A tryptophan stands out on one strand of this target, a PepSY domain-containing protein from Planctomycetota. Nearby strands add leucine, phenylalanine and arginine side chains, making a site that is part greasy and part positively charged. The binder is a nanobody of 115 residues.

Target sequence: MAAQKQEEKHPDHDKPVHPQMNGIVGEQVMHQLGQPSGLLRVQVRKLWEDRYRVNIFVGVDAACATVAHSYFLVVDGEGKIVASTPKITRKY

Starting nanobody: QVQLQESGGGLVQPGGSLRLSCAASGSISSIYNLGWYRQPPGKQREWVATILREGSIYYADSVKGRFAISRDNAKNTVYLQMNDLKPEDTAVYYCNADSPSGESWGQGTQVTVSS

Here is the predicted structure of the unmutated complex.
Amino acid sequence: MAAQKQEEKHPDHDKPVHPQMNGIVGEQVMHQLGQPSGLLRVQVRKLWEDRYRVNIFVGVDAACATVAHSYFLVVDGEGKIVASTPKITRKY
Amino acid sequence: QVQLQESGGGLVQPGGSLRLSCAASGSISSIYNLGWYRQPPGKQREWVATILREGSIYYADSVKGRFAISRDNAKNTVYLQMNDLKPEDTAVYYCNADSPSGESWGQGTQVTVSS
Repeated sequence: MAAQKQEEKHPDHDKPVHPQMNGIVGEQVMHQLGQPSGLLRVQVRKLWEDRYRVNIFVGVDAACATVAHSYFLVVDGEGKIVASTPKITRKY
Repeated sequence: QVQLQESGGGLVQPGGSLRLSCAASGSISSIYNLGWYRQPPGKQREWVATILREGSIYYADSVKGRFAISRDNAKNTVYLQMNDLKPEDTAVYYCNADSPSGESWGQGTQVTVSS
């Protein structure tokens, strides 16, 4: 069973990479979407600039995992989702 | 995980054109994001263009209006048409695929724009 991954903590303002941003983005997706039955993993991938892909894996175990939802996101500098494709709507 | 191989790079004069191809080892129709990145000499890799599975296309400001990304799902190939090339476009160009199973990168193809 896959647990939701925590990014490496990176609180320093003078570095260009913000690993905890992935956690912030993933939590917002889940807050808006709700938690599906059989949640295995919330995968957050930074793409370019302030753009992300979030994949929500579900299943009884990792061998049977499928992607229930996938979102392309635009976020602001604080990690707030300002646009999503498709639009995130509560489903759980 | 899909494997990617770029081709079409080379030496070109300013104002010229090149078309890059990225051949995938499997179907690209289910891949969420397909894109091109580049690494100029002595600089960090930077994003160039992306085409999403749902068809939306995005470009870096520096290439907008000059470059065009496209794909051919039947051939499992992604293209980057590069027009009005400038010395600043000199870089190794990388194809990238982002899928649920992981991120894939090609080995890169060199583009050199020089008079």

Numbering runs sequentially along each chain, without an antibody scheme. At the outset, the binder's Trp47, Thr50 and Tyr58 gather around that tryptophan, target Trp48. Every substitution below is made in the binder, on the best design so far, called the current lead. All structures and verdicts on binding come from computed predictions, not measurements.

## Positions 32 and 50

Asparagine in place of Tyr32, with leucine in place of Thr50, is predicted to be strongly affinity-reducing. In the current lead, Tyr32 lies against target Arg53, Asn55 and Ser70, while Thr50 touches target Trp48. The variant has no reliable pose, and neither substitution can be singled out.

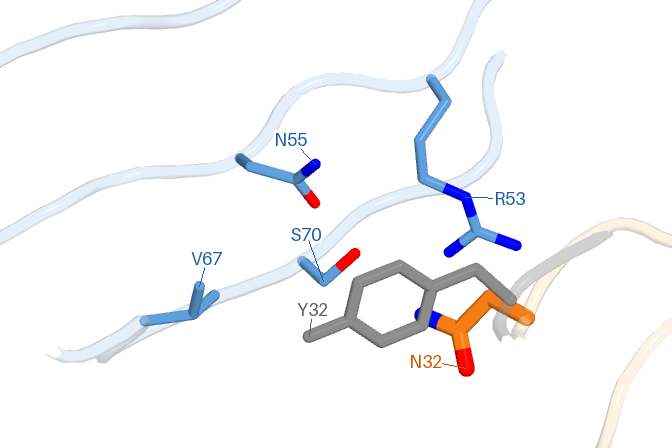
Asparagine in place of Tyr32, overlaid near target Arg53, Asn55 and Ser70, with the old side chain gray, the new orange and the target's residues blue. The close-ups each come from a single predicted structure, whose polar contacts are dashed; the discussion ignores those that don't recur across predictions.

## Position 58

The variant with serine in place of Tyr58 is expected to bind far less strongly. The tyrosine, in CDR2, rests on target Trp48 and Phe72. Small, polar serine presumably leaves those rings without a nonpolar partner.

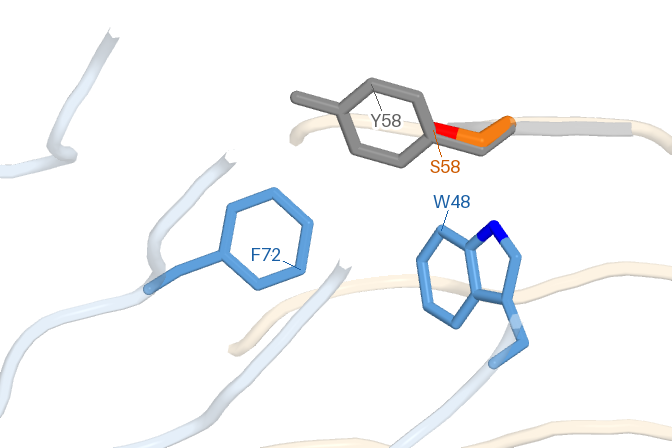
Serine in place of Tyr58, overlaid beside target Trp48 and Phe72.

## Positions 98 and 100

Leucine in place of Asp98, with aspartate in place of Pro100, seems to diminish predicted affinity sharply. Both sit in CDR3. Leucine cannot keep the salt bridge to target Arg45, and aspartate brings a charge where proline meets nonpolar target Phe57 and Val67. Either could be costly.

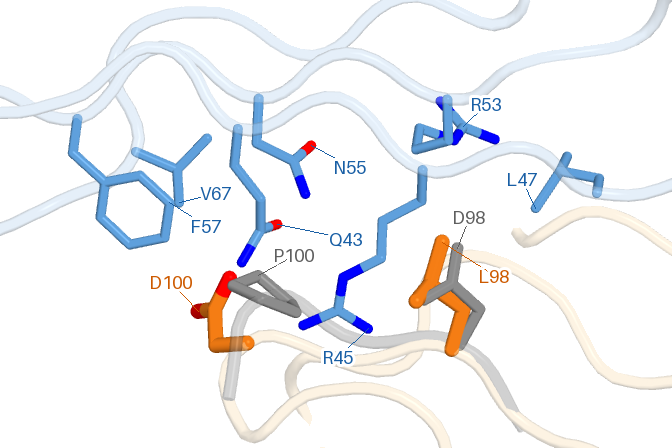
Leucine at 98 and aspartate at 100, overlaid near target Arg45, Phe57 and Val67.

## Positions 32 and 98

Glutamine in place of Tyr32, with leucine in place of Asp98, is predicted to be a major setback. The variant gives up both an aromatic ring in CDR1 and the charge that pairs with target Arg45, so their costs cannot be separated.

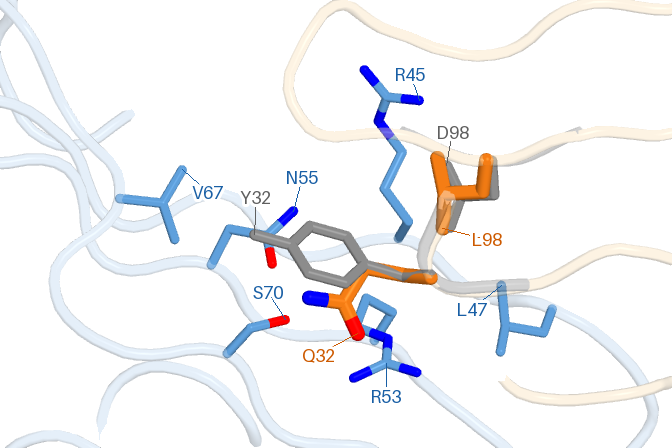
Glutamine at 32 and leucine at 98, overlaid near target Arg45, Arg53 and Asn55.

## Positions 33 and 52

With leucine in place of Asn33 and valine in place of Leu52, binding is expected to go down. Leu33 touches target Arg53 and Phe72 but cannot make asparagine's hydrogen bond to that arginine. Val52 keeps target Phe72 and adds Thr85. The pose shifts, and the binder's Tyr32 and Pro100 lose backbone hydrogen bonds. A new salt bridge from Asp98 to target Arg53 apparently fails to compensate.

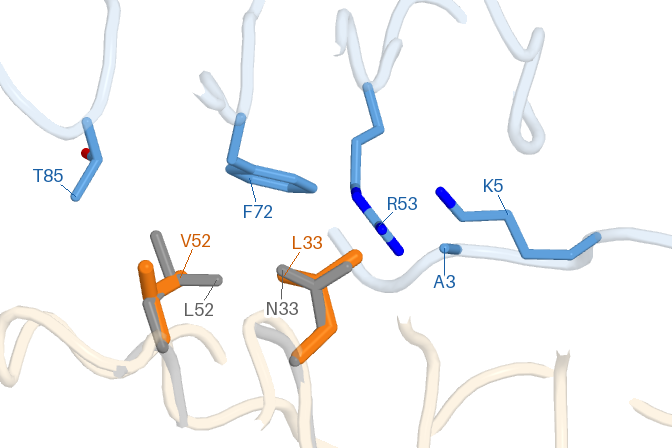
Leucine at 33 and valine at 52 near target Arg53, Phe72 and Thr85, with the old binder overlaid.

## Positions 32 and 52

With isoleucine in place of both Tyr32 and Leu52, the binder's modelled hold loosens. Isoleucine branches near the backbone and may fit differently where tyrosine meets target Asn55 or leucine meets target Phe72. The pose is too uncertain to tell.

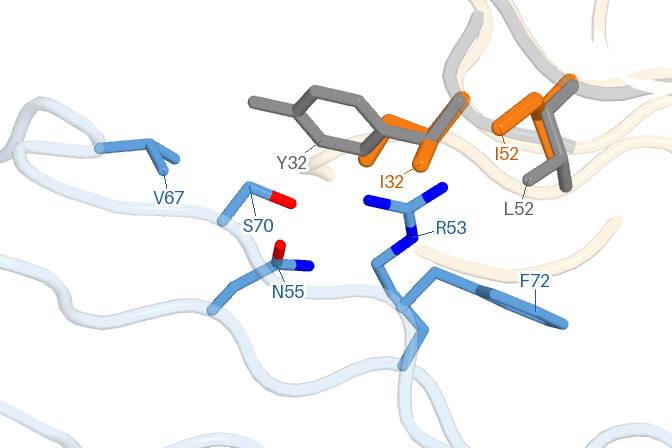
Isoleucines at 32 and 52, overlaid near target Arg53, Asn55 and Phe72.

## Positions 32 and 58

Isoleucine in place of Tyr32, with phenylalanine in place of Tyr58, is computed to be strongly affinity-reducing. Phenylalanine retains a ring for target Trp48 and Phe72, which casts suspicion on position 32, though the missing hydroxyl at 58 could also matter.

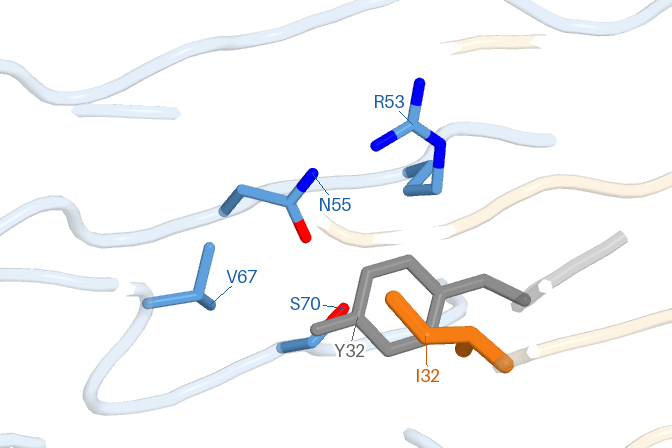
Isoleucine in place of Tyr32, near target Arg53, Asn55 and Ser70.

## Positions 33 and 99

The variant with arginine in place of Asn33 and aspartate in place of Ser99 is predicted to bind much less strongly. Ser99 only grazes target Arg45, whereas Asn33 hydrogen-bonds to target Arg53. Repulsion between that arginine and the new one is a plausible cause, though it is not isolated here.

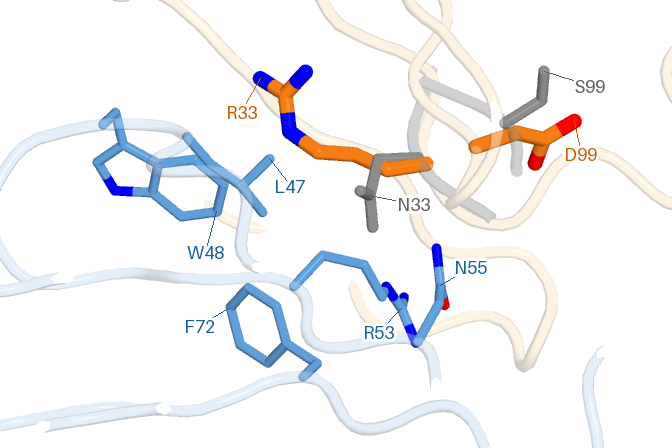
Arginine at 33 and aspartate at 99, overlaid near target Leu47 and Arg53.

## Position 100

Tyrosine in place of Pro100 seems to diminish predicted affinity greatly. Proline nestles against target Phe57 and Val67, with a backbone hydrogen bond to target Gln43. A large aromatic ring may simply not fit there.

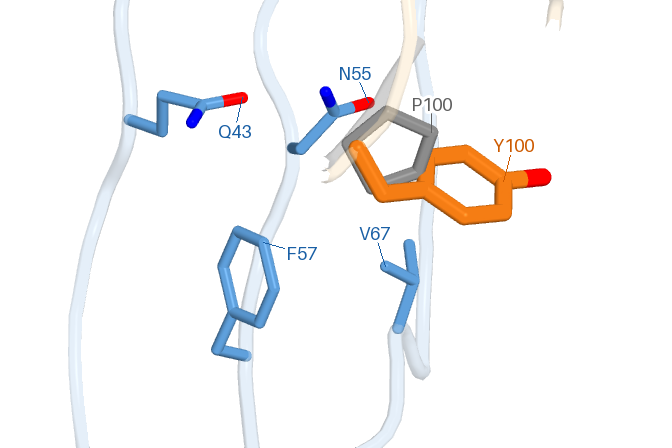
Tyrosine in place of Pro100, overlaid near target Gln43, Phe57 and Val67.

## Positions 52 and 54

Valine in place of Leu52, with methionine in place of Glu54, is computed to be a large setback. The original residues touch target Phe72 and Thr85, respectively. Shortening one may weaken packing, and neutralizing the other may reduce attraction to this arginine-rich face, but no dependable pose confirms either.

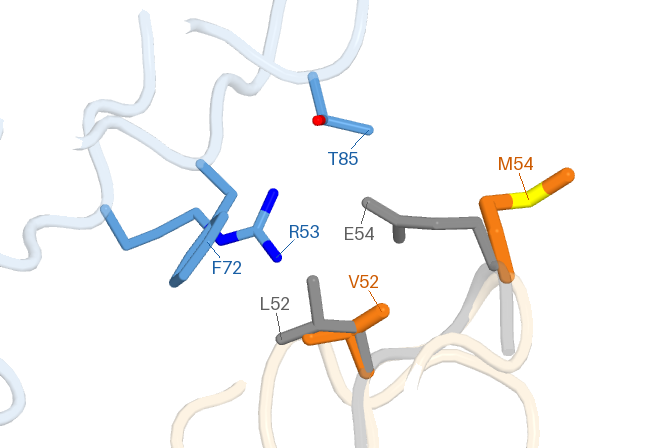
Valine at 52 and methionine at 54, overlaid near target Arg53, Phe72 and Thr85.

## Positions 50 and 100

If the binder takes arginine in place of Thr50 and lysine in place of Pro100, binding is expected to fall steeply. Both put long, positive side chains where compact ones meet nonpolar target surface, at Trp48 and at Phe57 and Val67. Bulk or charge could be responsible.

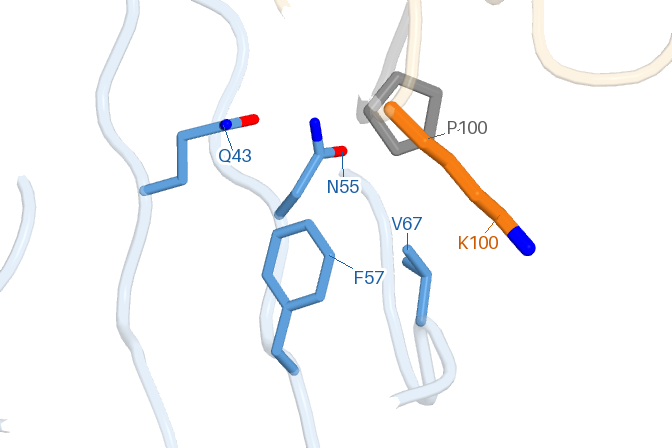
Lysine in place of Pro100, overlaid near target Gln43, Phe57 and Val67.

## Position 98

With arginine in place of Asp98, the predicted hold loosens drastically. Reversing the charge removes the salt bridge to target Arg45 and probably turns attraction into repulsion.

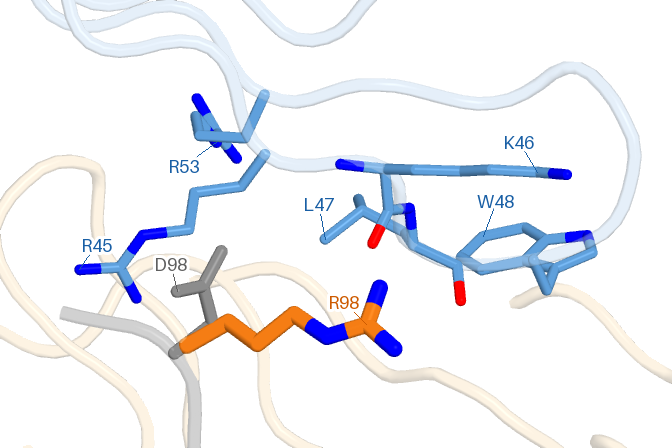
Arginine in place of Asp98, overlaid near target Arg45, Leu47 and Arg53.

## Position 96

Tryptophan in place of Asn96 is predicted to be affinity-enhancing. The asparagine, in CDR3, makes no steady target contact, while the larger ring reaches target Leu47 and plausibly buries more nonpolar surface. The binder's Glu54 also gains a salt bridge to target Arg53. This variant becomes the current lead.

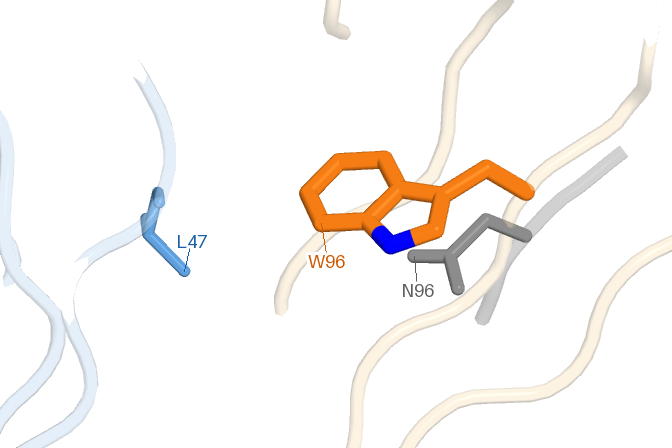
Tryptophan in place of Asn96, beside target Leu47.

## Positions 33 and 58

The variant with aspartate in place of Asn33 and tryptophan in place of Tyr58 is predicted to bind more strongly. Asp33 forms a salt bridge to target Arg53 where there was a hydrogen bond, and Trp58 reaches target Arg51 as well as Trp48 and Phe72. Either could explain the gain.

Elsewhere, the binder's Tyr32 loses its packing, while the binder's own Arg53 hydrogen-bonds to target Ser70 and settles against target Arg53 despite their like charges. Both substitutions join the current lead.

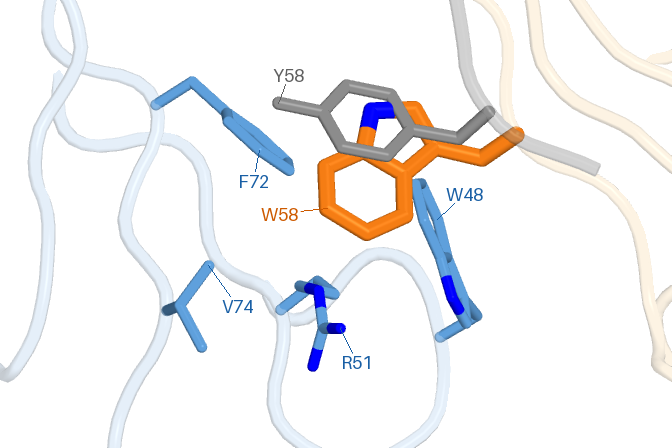
Tryptophan in place of Tyr58, near target Trp48, Arg51 and Phe72.

## Positions 100 and 103

Isoleucine in place of Pro100, with glycine in place of Glu103, seems to leave predicted affinity intact. Ile100 keeps target Gln43 and Phe57 but loses Val67, and glycine forfeits a salt bridge to target Arg45. The pose shifts, and added packing by the binder's Tyr32 and Asp98 may offset the losses. Neither substitution is kept.

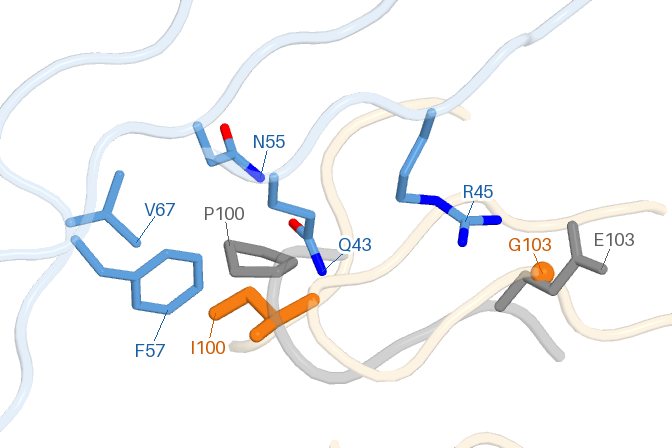
Isoleucine at 100 and glycine at 103, near target Gln43, Arg45 and Phe57.

## Position 58 again

Valine in place of Trp58 is expected to be a wash. Valine still touches target Trp48 but loses Arg51 and Phe72, and in the shifted pose the binder's Tyr32 regains target Asn55 and Ser70. A smaller nonpolar group apparently suffices in this setting. The current lead keeps Trp58.

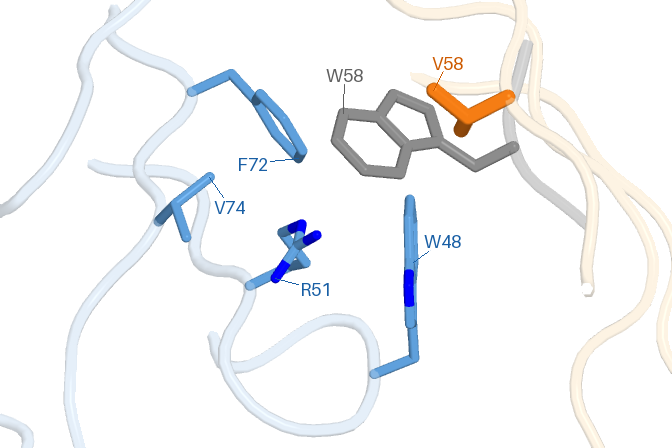
Valine in place of Trp58, near target Trp48, Arg51 and Phe72.

## Position 33

If lysine goes in place of Asp33, binding is expected to drop sharply. Target Arg53 loses a salt-bridge partner and would face a positive charge instead, which suggests repulsion. Asp33 stays.

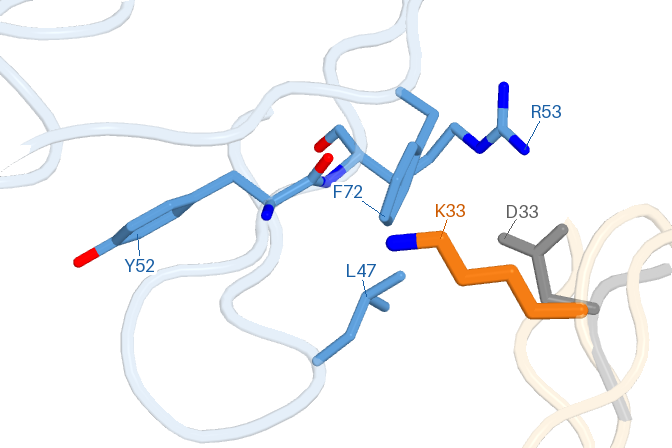
Lysine in place of Asp33, overlaid near target Leu47, Arg53 and Phe72.

## Positions 52 and 53

With tyrosine in place of Leu52 and asparagine in place of the binder's Arg53, the modelled hold loosens greatly. Tyrosine may crowd target Phe72, and asparagine may be too short to reach target Arg53 and Ser70. Without a trustworthy pose, both remain guesses.

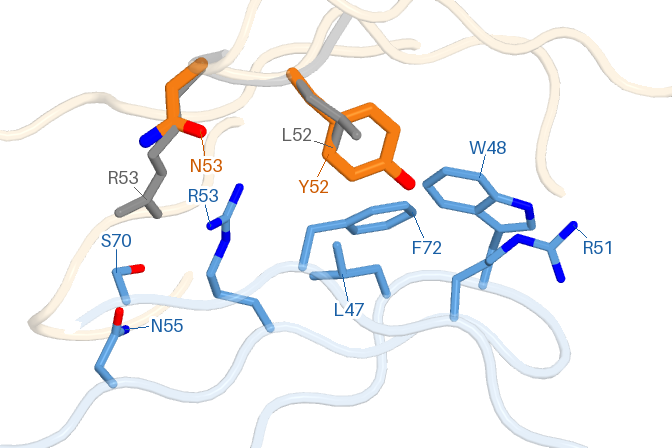
Tyrosine at 52 and asparagine at 53, overlaid near target Arg53, Ser70 and Phe72.

## Positions 52 and 53 again

Isoleucine in place of Leu52, with lysine in place of the binder's Arg53, is computed to be affinity-enhancing. Ile52 touches target Trp48 as well as Phe72. Lys53 loses the hydrogen bond to target Ser70 but still lies along target Arg53, now without the close approach of like charges. The binder's Tyr32 and Asp98 pick up target Asn55 and Leu47, respectively. Better packing and less repulsion may both contribute, and the pair is kept.

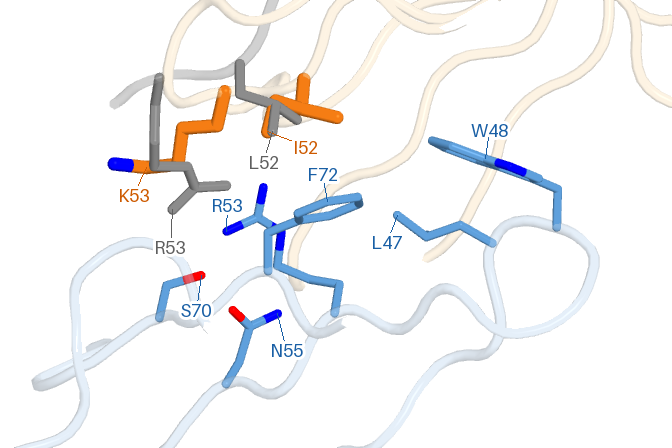
Isoleucine at 52 and lysine at 53, near target Trp48, Arg53 and Phe72.

## What this target wants

That variant is the best overall, predicted to bind far better than the start. It carries Asp33, Ile52, Lys53, Trp58 and Trp96.

Final nanobody: QVQLQESGGGLVQPGGSLRLSCAASGSISSIYDLGWYRQPPGKQREWVATIIKEGSIWYADSVKGRFAISRDNAKNTVYLQMNDLKPEDTAVYYCWADSPSGESWGQGTQVTVSS

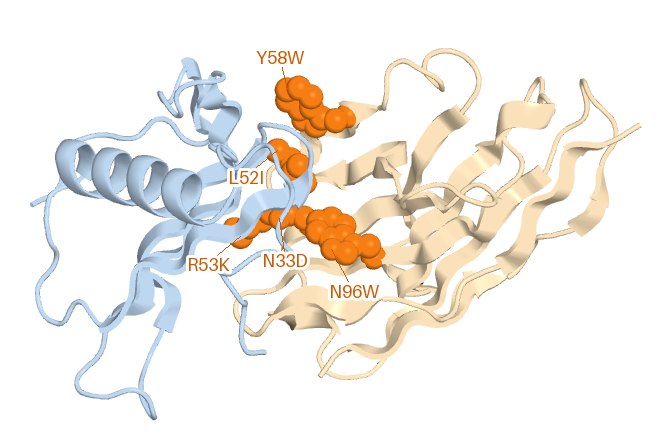
The final complex, with the target pale blue, the binder pale orange and side chains that differ from the start as orange spheres.

The predictions favor acidic residues facing the target's arginines: Asp33 and Glu54 for Arg53, and Asp98 for Arg45. They also favor covering its nonpolar patch. The binder's Trp47, Thr50, Ile52 and Trp58 surround target Trp48, with the last two also meeting Phe72. Trp96 covers target Leu47, whose backbone hydrogen-bonds to the binder's Tyr37.

Binder position 58 appears to need nonpolar contact more than size, and position 100 suits proline or perhaps another aliphatic residue. Tyr32 is worth keeping, since every variant replacing it fares worse, although it is never changed alone.

The clearest things to avoid are positive charge at binder positions 33 and 98, a small polar residue at 58 and a bulky aromatic ring at 100.